# Side-chain replacements in an antibody Fv against FliS

A tyrosine on one of the target's helices marked this site, along with a nearby asparagine and several leucines. The target was the flagellar secretion chaperone FliS from Simiduia, and the binder was an antibody Fv. All structures, and all verdicts on whether binding rose, fell or held steady, came from computation rather than measurement.

Target sequence: MIGRSNINAYTKVKNETSVESADAHRLIELLYDGALERIAQAKGAQTQGRIDIRGAKISHAVNIVMGLRDALDPDQGKDIADNLDALYDYIQRLLLSAHRESSLEKLDEAAGLLTQLSATWKEISPTH

Starting Fv: VH: QVQLVQSGAEVKKPGASVKVSCKAFGYTFAAFGIHWVRQAPGQGLEWVGWIFPYLGLTNYAQKFQGRVTMTRDTSISTAYMELSRLRSDDTAVYYCARSDLSRRAFDIWGQGTMVTVSS VL: DIQMTQSPSSVSASVGDRVTIACRASESVRKYLNWYQQRPGKAPQLLIYAASSLQSGVPSRFSGSGSGTDFTLTINSLQPEDFATYYCQQGLNMRPTFGGGTKLEIK

Predicted complex (target, then binder):
Amino acid sequence: MIGRSNINAYTKVKNETSVESADAHRLIELLYDGALERIAQAKGAQTQGRIDIRGAKISHAVNIVMGLRDALDPDQGKDIADNLDALYDYIQRLLLSAHRESSLEKLDEAAGLLTQLSATWKEISPTH
Amino acid sequence: QVQLVQSGAEVKKPGASVKVSCKAFGYTFAAFGIHWVRQAPGQGLEWVGWIFPYLGLTNYAQKFQGRVTMTRDTSISTAYMELSRLRSDDTAVYYCARSDLSRRAFDIWGQGTMVTVSS
Amino acid sequence: DIQMTQSPSSVSASVGDRVTIACRASESVRKYLNWYQQRPGKAPQLLIYAASSLQSGVPSRFSGSGSGTDFTLTINSLQPEDFATYYCQQGLNMRPTFGGGTKLEIK
Repeated sequence: MIGRSNINAYTKVKNETSVESADAHRLIELLYDGALERIAQAKGAQTQGRIDIRGAKISHAVNIVMGLRDALDPDQGKDIADNLDALYDYIQRLLLSAHRESSLEKLDEAAGLLTQLSATWKEISPTH
Repeated sequence: QVQLVQSGAEVKKPGASVKVSCKAFGYTFAAFGIHWVRQAPGQGLEWVGWIFPYLGLTNYAQKFQGRVTMTRDTSISTAYMELSRLRSDDTAVYYCARSDLSRRAFDIWGQGTMVTVSS
Repeated sequence: DIQMTQSPSSVSASVGDRVTIACRASESVRKYLNWYQQRPGKAPQLLIYAASSLQSGVPSRFSGSGSGTDFTLTINSLQPEDFATYYCQQGLNMRPTFGGGTKLEIK
């Protein structure tokens, strides 16, 4: 029998944006990619000593992660939504600490978590 | 009610692999993290790694990186830990434990699985 | 990794005594500090989470305090079933670590 491991925590995005299921799935995918791109840009800015650019990119990544949090749908699984929200909160705190401490290690940890999330999200088929 | 039930004791030779199972009852398995913690005879608790079953997200202790794999089968509410290239100092009781990522505490523990590695 | 140091490593006490166990983190773990009890031959059980929150079903004679790097578990009026090993554990990050344990023995 086919497993039920891929509960869609983001069905609210489809309902609220009036987009088709495939388009809603793609929107979440783009949010993950966008956050990862901003983290990569923050790492580059840090290497160049551009603290202002690093801060701007980190702030943008935090806002993208807030979008992922706001899009969670507890009606499709409150426990799943609550635990994903806690994971995103942790990622946001890593990003803010990375800026405060100039920590490449914390940027890498945040990117690693988002990379795994993005890769797994891309494997999930949109529901009809 | 809420419980984790682990597979039975294992005796292995050095160089072999072991796969321990942890079956969840009484809650939404995919929603909570599963951690693996071991305890060598007479010793303290040592974190091995965790899996978040919803999307299979894993993180392993550095010591076990490259030797441990954590997987799950959500259709049967079961998590697995596989440890390869076993050594005698891998002899321990292996526990699985559930975590709520918001509290970040291990609120439900399995009964433990004794893994003995001997020549 | 965040180092967790418990003291003492063992303590002898009598039924009715008040016992205090300390846990120190190598860096701030904020309030993400948990306490577990392990009786011989049994799995650990959660006592305290978030430094001071009592887990459901745990007797009120157990209490936790502290934040940042320094934490304390207190057992008021020891009962016979309290003779066990106690562990602290930080949950601040995705790489939790345990203290070395404190064995509480009957005097």

Binder residues carry H: for the heavy chain or L: for the light chain, and target residues have no prefix. Numbering is sequential along each chain, with no antibody scheme applied. Each round made one replacement in the template, meaning the best design up to that point.

At the start, CDR-L3 lay against that tyrosine, Y90, and backbone groups in CDR-H1 and CDR-H3 hydrogen-bonded to N83. The contacts of CDR-H2 included I80, L84, L113 and T120.

## Round 1: H:L55I

H:L55I was expected to leave binding about the same, and the template stayed. Like leucine, isoleucine at this CDR-H2 position rested on T120 and formed a backbone hydrogen bond to it, and it also reached L117. Elsewhere, H:R104 gained a salt bridge with D89 while H:T58 lost its backbone hydrogen bond to Q116, changes that may have offset each other.

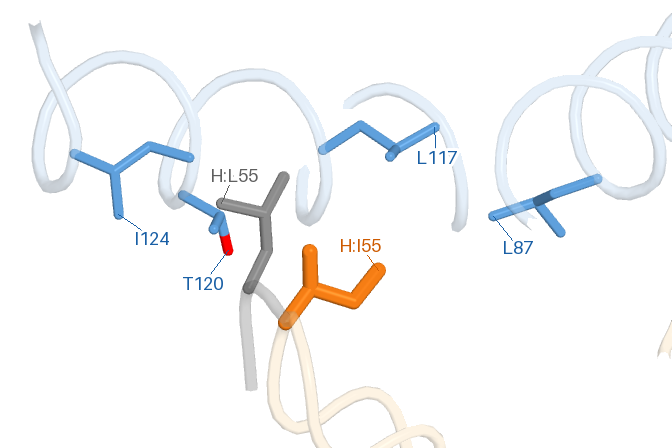
H:L55I near L117 and T120, with the old side chain in gray, the new one in orange and target residues in blue. Each close-up shows one of several predicted models, with close polar atoms joined by dashes; the discussion ignores those that don't recur across predictions.

## Round 2: H:R104L

H:R104L was expected to hurt and was dropped. The CDR-H3 arginine had only grazed D89 and Y90, yet with leucine the Fv could not be placed reliably. Losing a long, positive side chain near the acidic D89 was one possible cause.

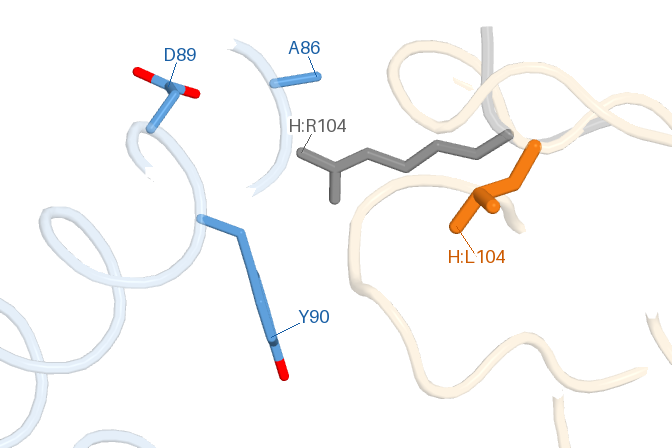
H:R104L beside target residues A86, D89 and Y90.

## Round 3: L:M94W

The light-chain replacement L:M94W was expected to hurt badly. Methionine in CDR-L3 had leaned against Y90, and the tryptophan variant gave no dependable complex. Its rigid double ring was probably too bulky for a space that suited a flexible chain.

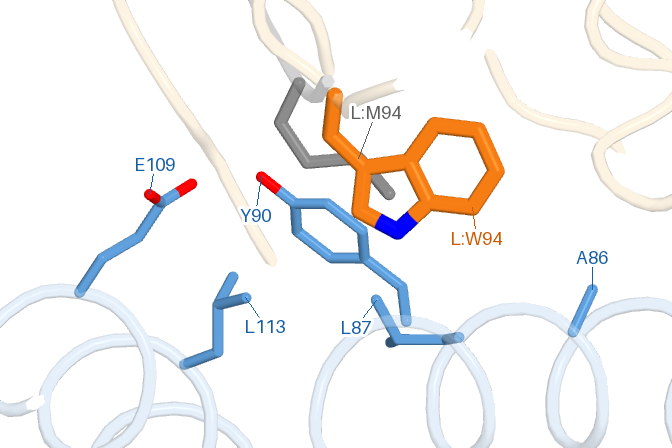
L:M94W among target residues L87, Y90 and L113.

## Round 4: H:L101H

Binding was expected to suffer with H:L101H. This CDR-H3 leucine had sat against N83 and hydrogen-bonded to it through the backbone. Histidine left the binding mode uncertain, perhaps because a flat, polar ring seated the loop less well.

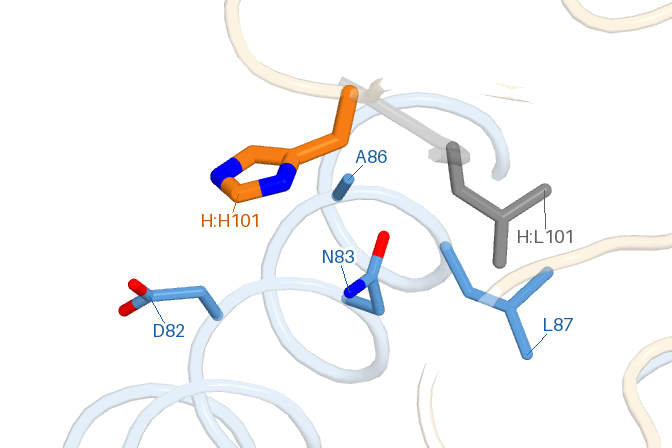
H:L101H with target residues N83, A86 and L87.

## Round 5: H:R104Y

H:R104Y was also expected to hurt. Arginine's slight contact with D89 and Y90 gave way to a complex too uncertain to interpret. Tyrosine can stack and form hydrogen bonds, but those abilities apparently did not make up for the arginine.

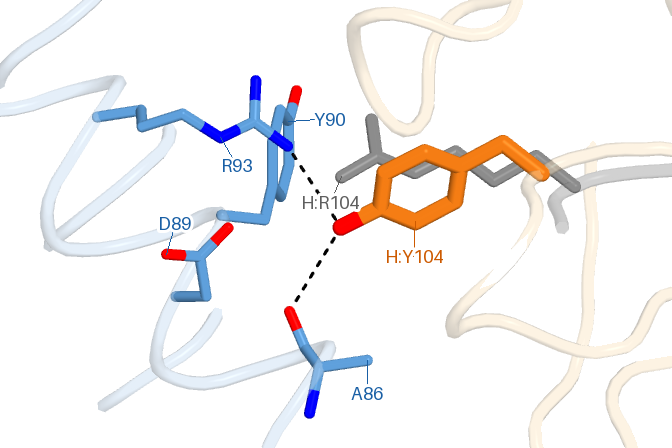
H:R104Y alongside target residues D89, Y90 and R93.

## Round 6: H:L101D

H:L101D was expected to hurt severely, so leucine remained. No trustworthy arrangement emerged to show what became of the contacts with N83. Aspartate is costly to bury and could have been repelled by the nearby D79 and D82, which might explain why it fared worse than histidine.

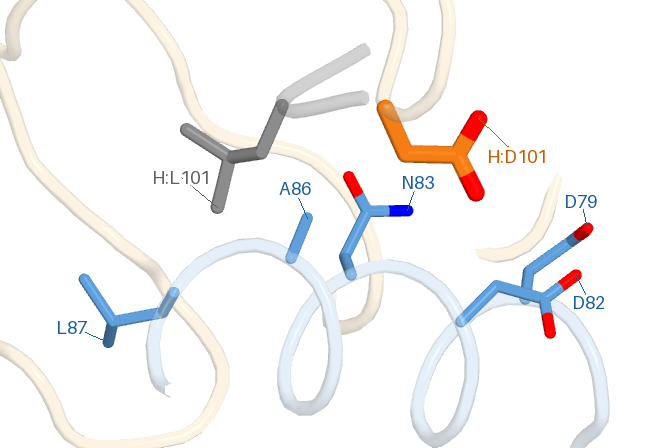
H:L101D laid onto the earlier design's pose, near D79, D82 and N83.

## Round 7: H:F32V

Little difference in binding was expected from H:F32V, and it was not carried forward. The CDR-H1 phenylalanine had touched D79, whereas valine made no lasting target contact. H:L101 meanwhile picked up L87. Either the ring's contact mattered little or this gain compensated for it.

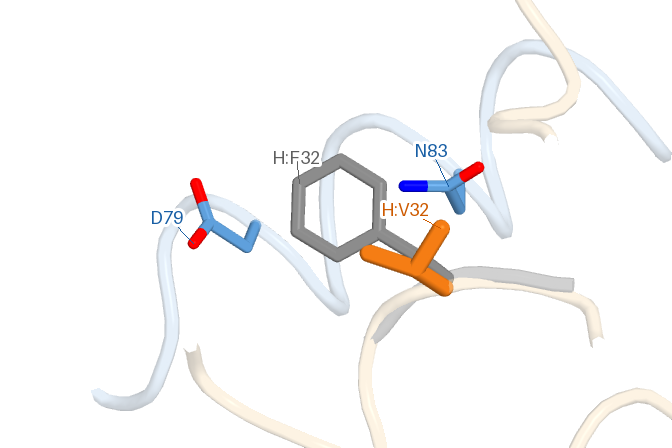
H:F32V near target residues D79 and N83.

## Round 8: H:D100S

H:D100S was expected to hurt a great deal. The aspartate had merely brushed N83, so its target contacts did not explain why the serine variant lacked a credible bound position. It may have supported the shape of CDR-H3.

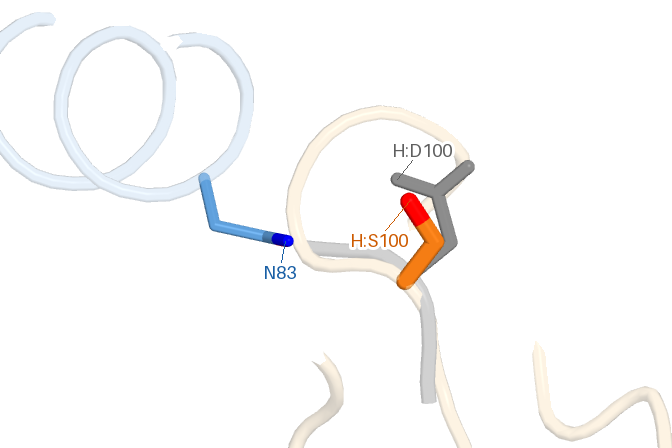
H:D100S next to target residue N83.

## Round 9: H:L55H

Binding was expected to suffer heavily from H:L55H. Leucine had provided packing and a backbone hydrogen bond at T120, while histidine yielded no reliable model of the interface. Since isoleucine had been tolerated, the position seemed to call for an aliphatic side chain.

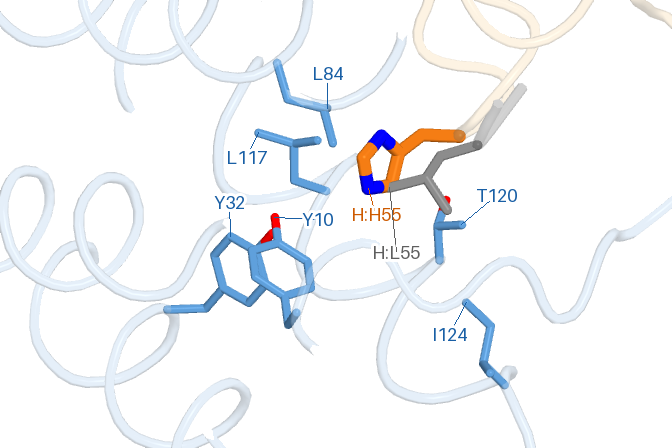
H:L55H among target residues L84, L117, T120 and I124.

## Round 10: L:M94L

L:M94L was expected to help greatly, and this variant became the template. Leucine kept methionine's contact with Y90 and added one with L113. A compact, branched side chain plausibly fitted between these two target residues with less flexibility to lose than methionine and less bulk than tryptophan.

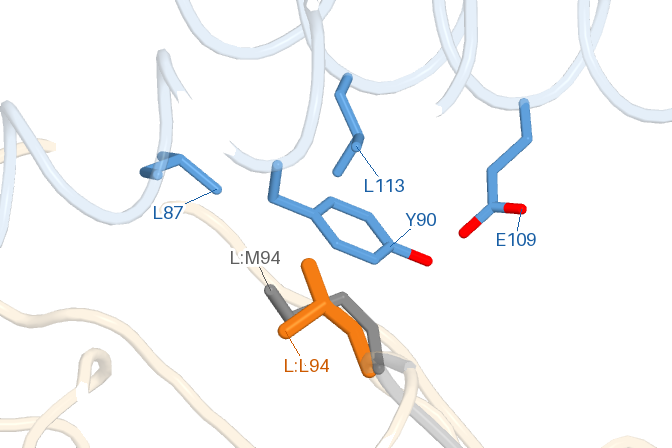
L:M94L with target residues L87, Y90 and L113.

## Round 11: H:L57Y

H:L57Y was expected to help by a wide margin and joined L:M94L in the template. Leucine in CDR-H2 had lain against L113 and Q116, and tyrosine covered both plus G112. Glycine leaves a shallow hollow on a helix, which probably suited the flat ring. H:Y54 also gained packing against I7 relative to the previous template.

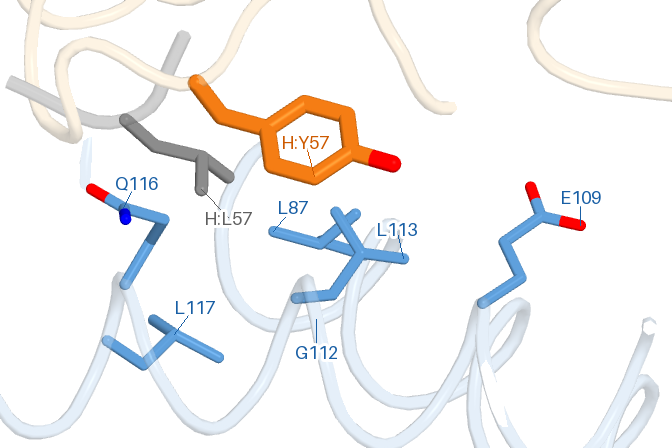
H:L57Y beside target residues G112, L113 and Q116.

## Round 12: H:R104K

H:R104K was expected to hurt sharply and was set aside. Lysine retained the positive charge but held no consistent target contact, where arginine had skimmed D89 and Y90. Taken with the leucine and tyrosine results, this suggested a need for the guanidinium group itself, although such light contacts did not account for the size of the loss.

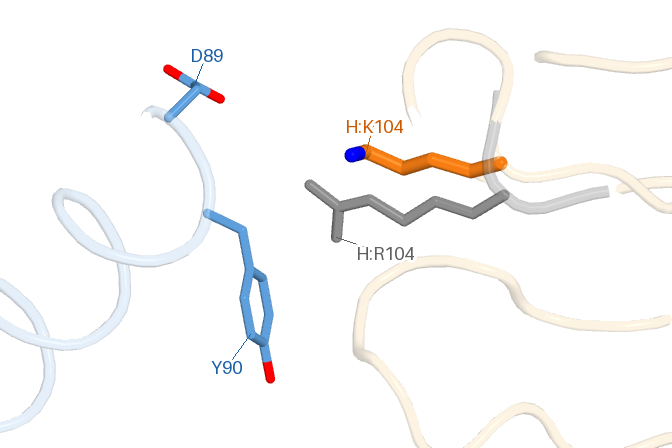
H:R104K near target residues D89 and Y90.

## Round 13: H:A31W

With H:A31W, binding was expected to be badly hurt. The CDR-H1 alanine had nestled against D79 and I80 while its backbone hydrogen-bonded to N83. The variant could not be positioned with confidence, likely because so close an approach left no room for tryptophan.

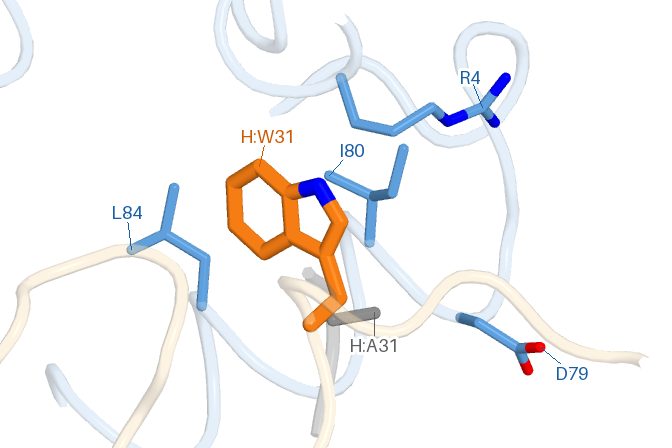
H:A31W among target residues R4, D79, I80 and L84.

## Round 14: H:F32Q

H:F32Q was expected to hurt greatly. Phenylalanine had rested on D79, and glutamine left the complex poorly defined. Valine had given up that contact harmlessly on an earlier template, so the likelier problem was polarity, which may have disturbed the loop's own packing.

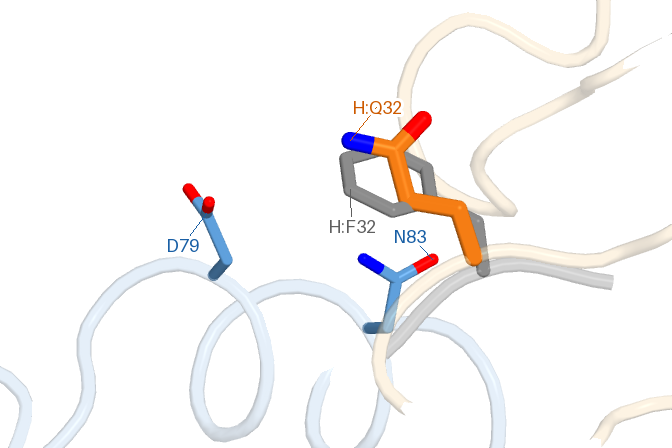
H:F32Q alongside target residues D79 and N83.

## Round 15: H:F52L

The replacement H:F52L was expected to hurt severely, and the template was unchanged. Its CDR-H2 phenylalanine lay across L84 and L87, whereas the leucine variant settled into no convincing position. Hydrophobicity alone seemed insufficient without the ring's reach and flat face.

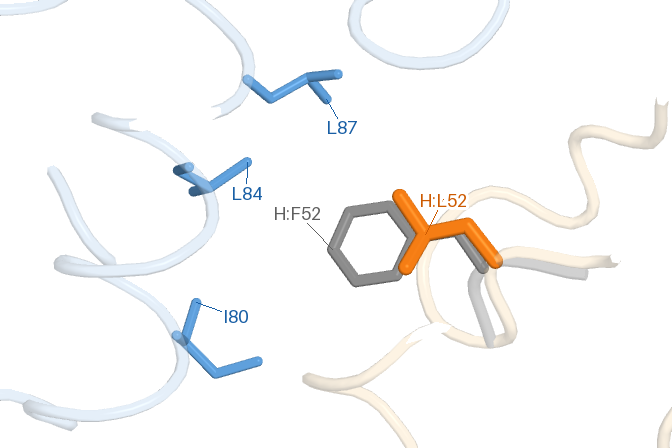
H:F52L with target residues I80, L84 and L87.

## Round 16: H:S102Y

H:S102Y was expected to help and was kept. Serine in CDR-H3 had scarcely reached N83 and A86, while tyrosine pressed against both and against D82. In addition, H:L55 gained a backbone hydrogen bond to Q116 and H:L101 gained contact with L87. The larger side chain presumably covered helix surface that serine had left open.

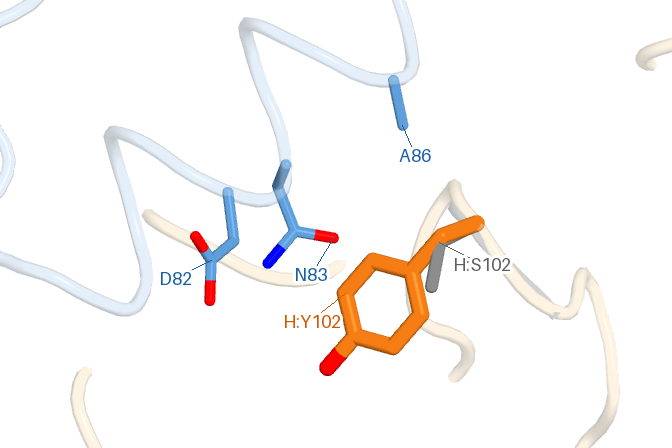
H:S102Y beside target residues D82, N83 and A86.

## The design with L:M94L + H:L57Y + H:S102Y

The highest-ranked variant carried L:M94L + H:L57Y + H:S102Y. It was predicted to bind far better than the starting Fv, and its interface was modelled with confidence.

Final Fv: VH: QVQLVQSGAEVKKPGASVKVSCKAFGYTFAAFGIHWVRQAPGQGLEWVGWIFPYLGYTNYAQKFQGRVTMTRDTSISTAYMELSRLRSDDTAVYYCARSDLYRRAFDIWGQGTMVTVSS VL: DIQMTQSPSSVSASVGDRVTIACRASESVRKYLNWYQQRPGKAPQLLIYAASSLQSGVPSRFSGSGSGTDFTLTINSLQPEDFATYYCQQGLNLRPTFGGGTKLEIK

Beyond the loops, framework residues H:R72, H:D73 and H:T74 met the target's N-terminal stretch from I2 to S5. L:R30 remained close to the like-charged R93, a possible repulsion that no round examined.

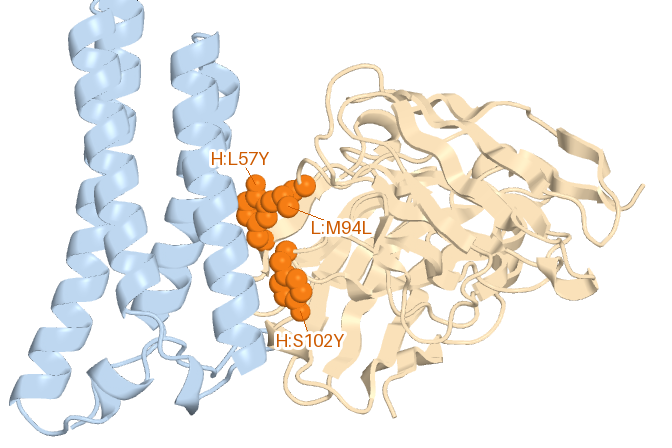
The whole final complex, with FliS in pale blue, the Fv in pale orange and the side chains of L:M94L + H:L57Y + H:S102Y as orange spheres.

## What FliS asked of a binder

The predictions favored closely fitted, largely hydrophobic side chains along the target's helices. Aromatic rings did best at three positions: H:F52 on L84 and L87, H:Y57 on L113 and Q116, and H:Y102 on D82, N83 and A86. Leucine suited L:94, between Y90 and L113, and H:101, against N83 and L87. Either leucine or isoleucine served at H:55, beside T120. H:Y54 made broad contacts as well, but was never varied.

The predictions also favored a small residue at H:31, whose backbone bonded to N83, and a nonpolar one at H:32. They supported keeping H:D100 and H:R104 despite their sparse contacts, with even lysine a poor substitute for the arginine. They weighed against tryptophan at H:31 or L:94, against trading the H:F52 ring for leucine, and against the polar or charged replacements tried at H:32, H:55 and H:101.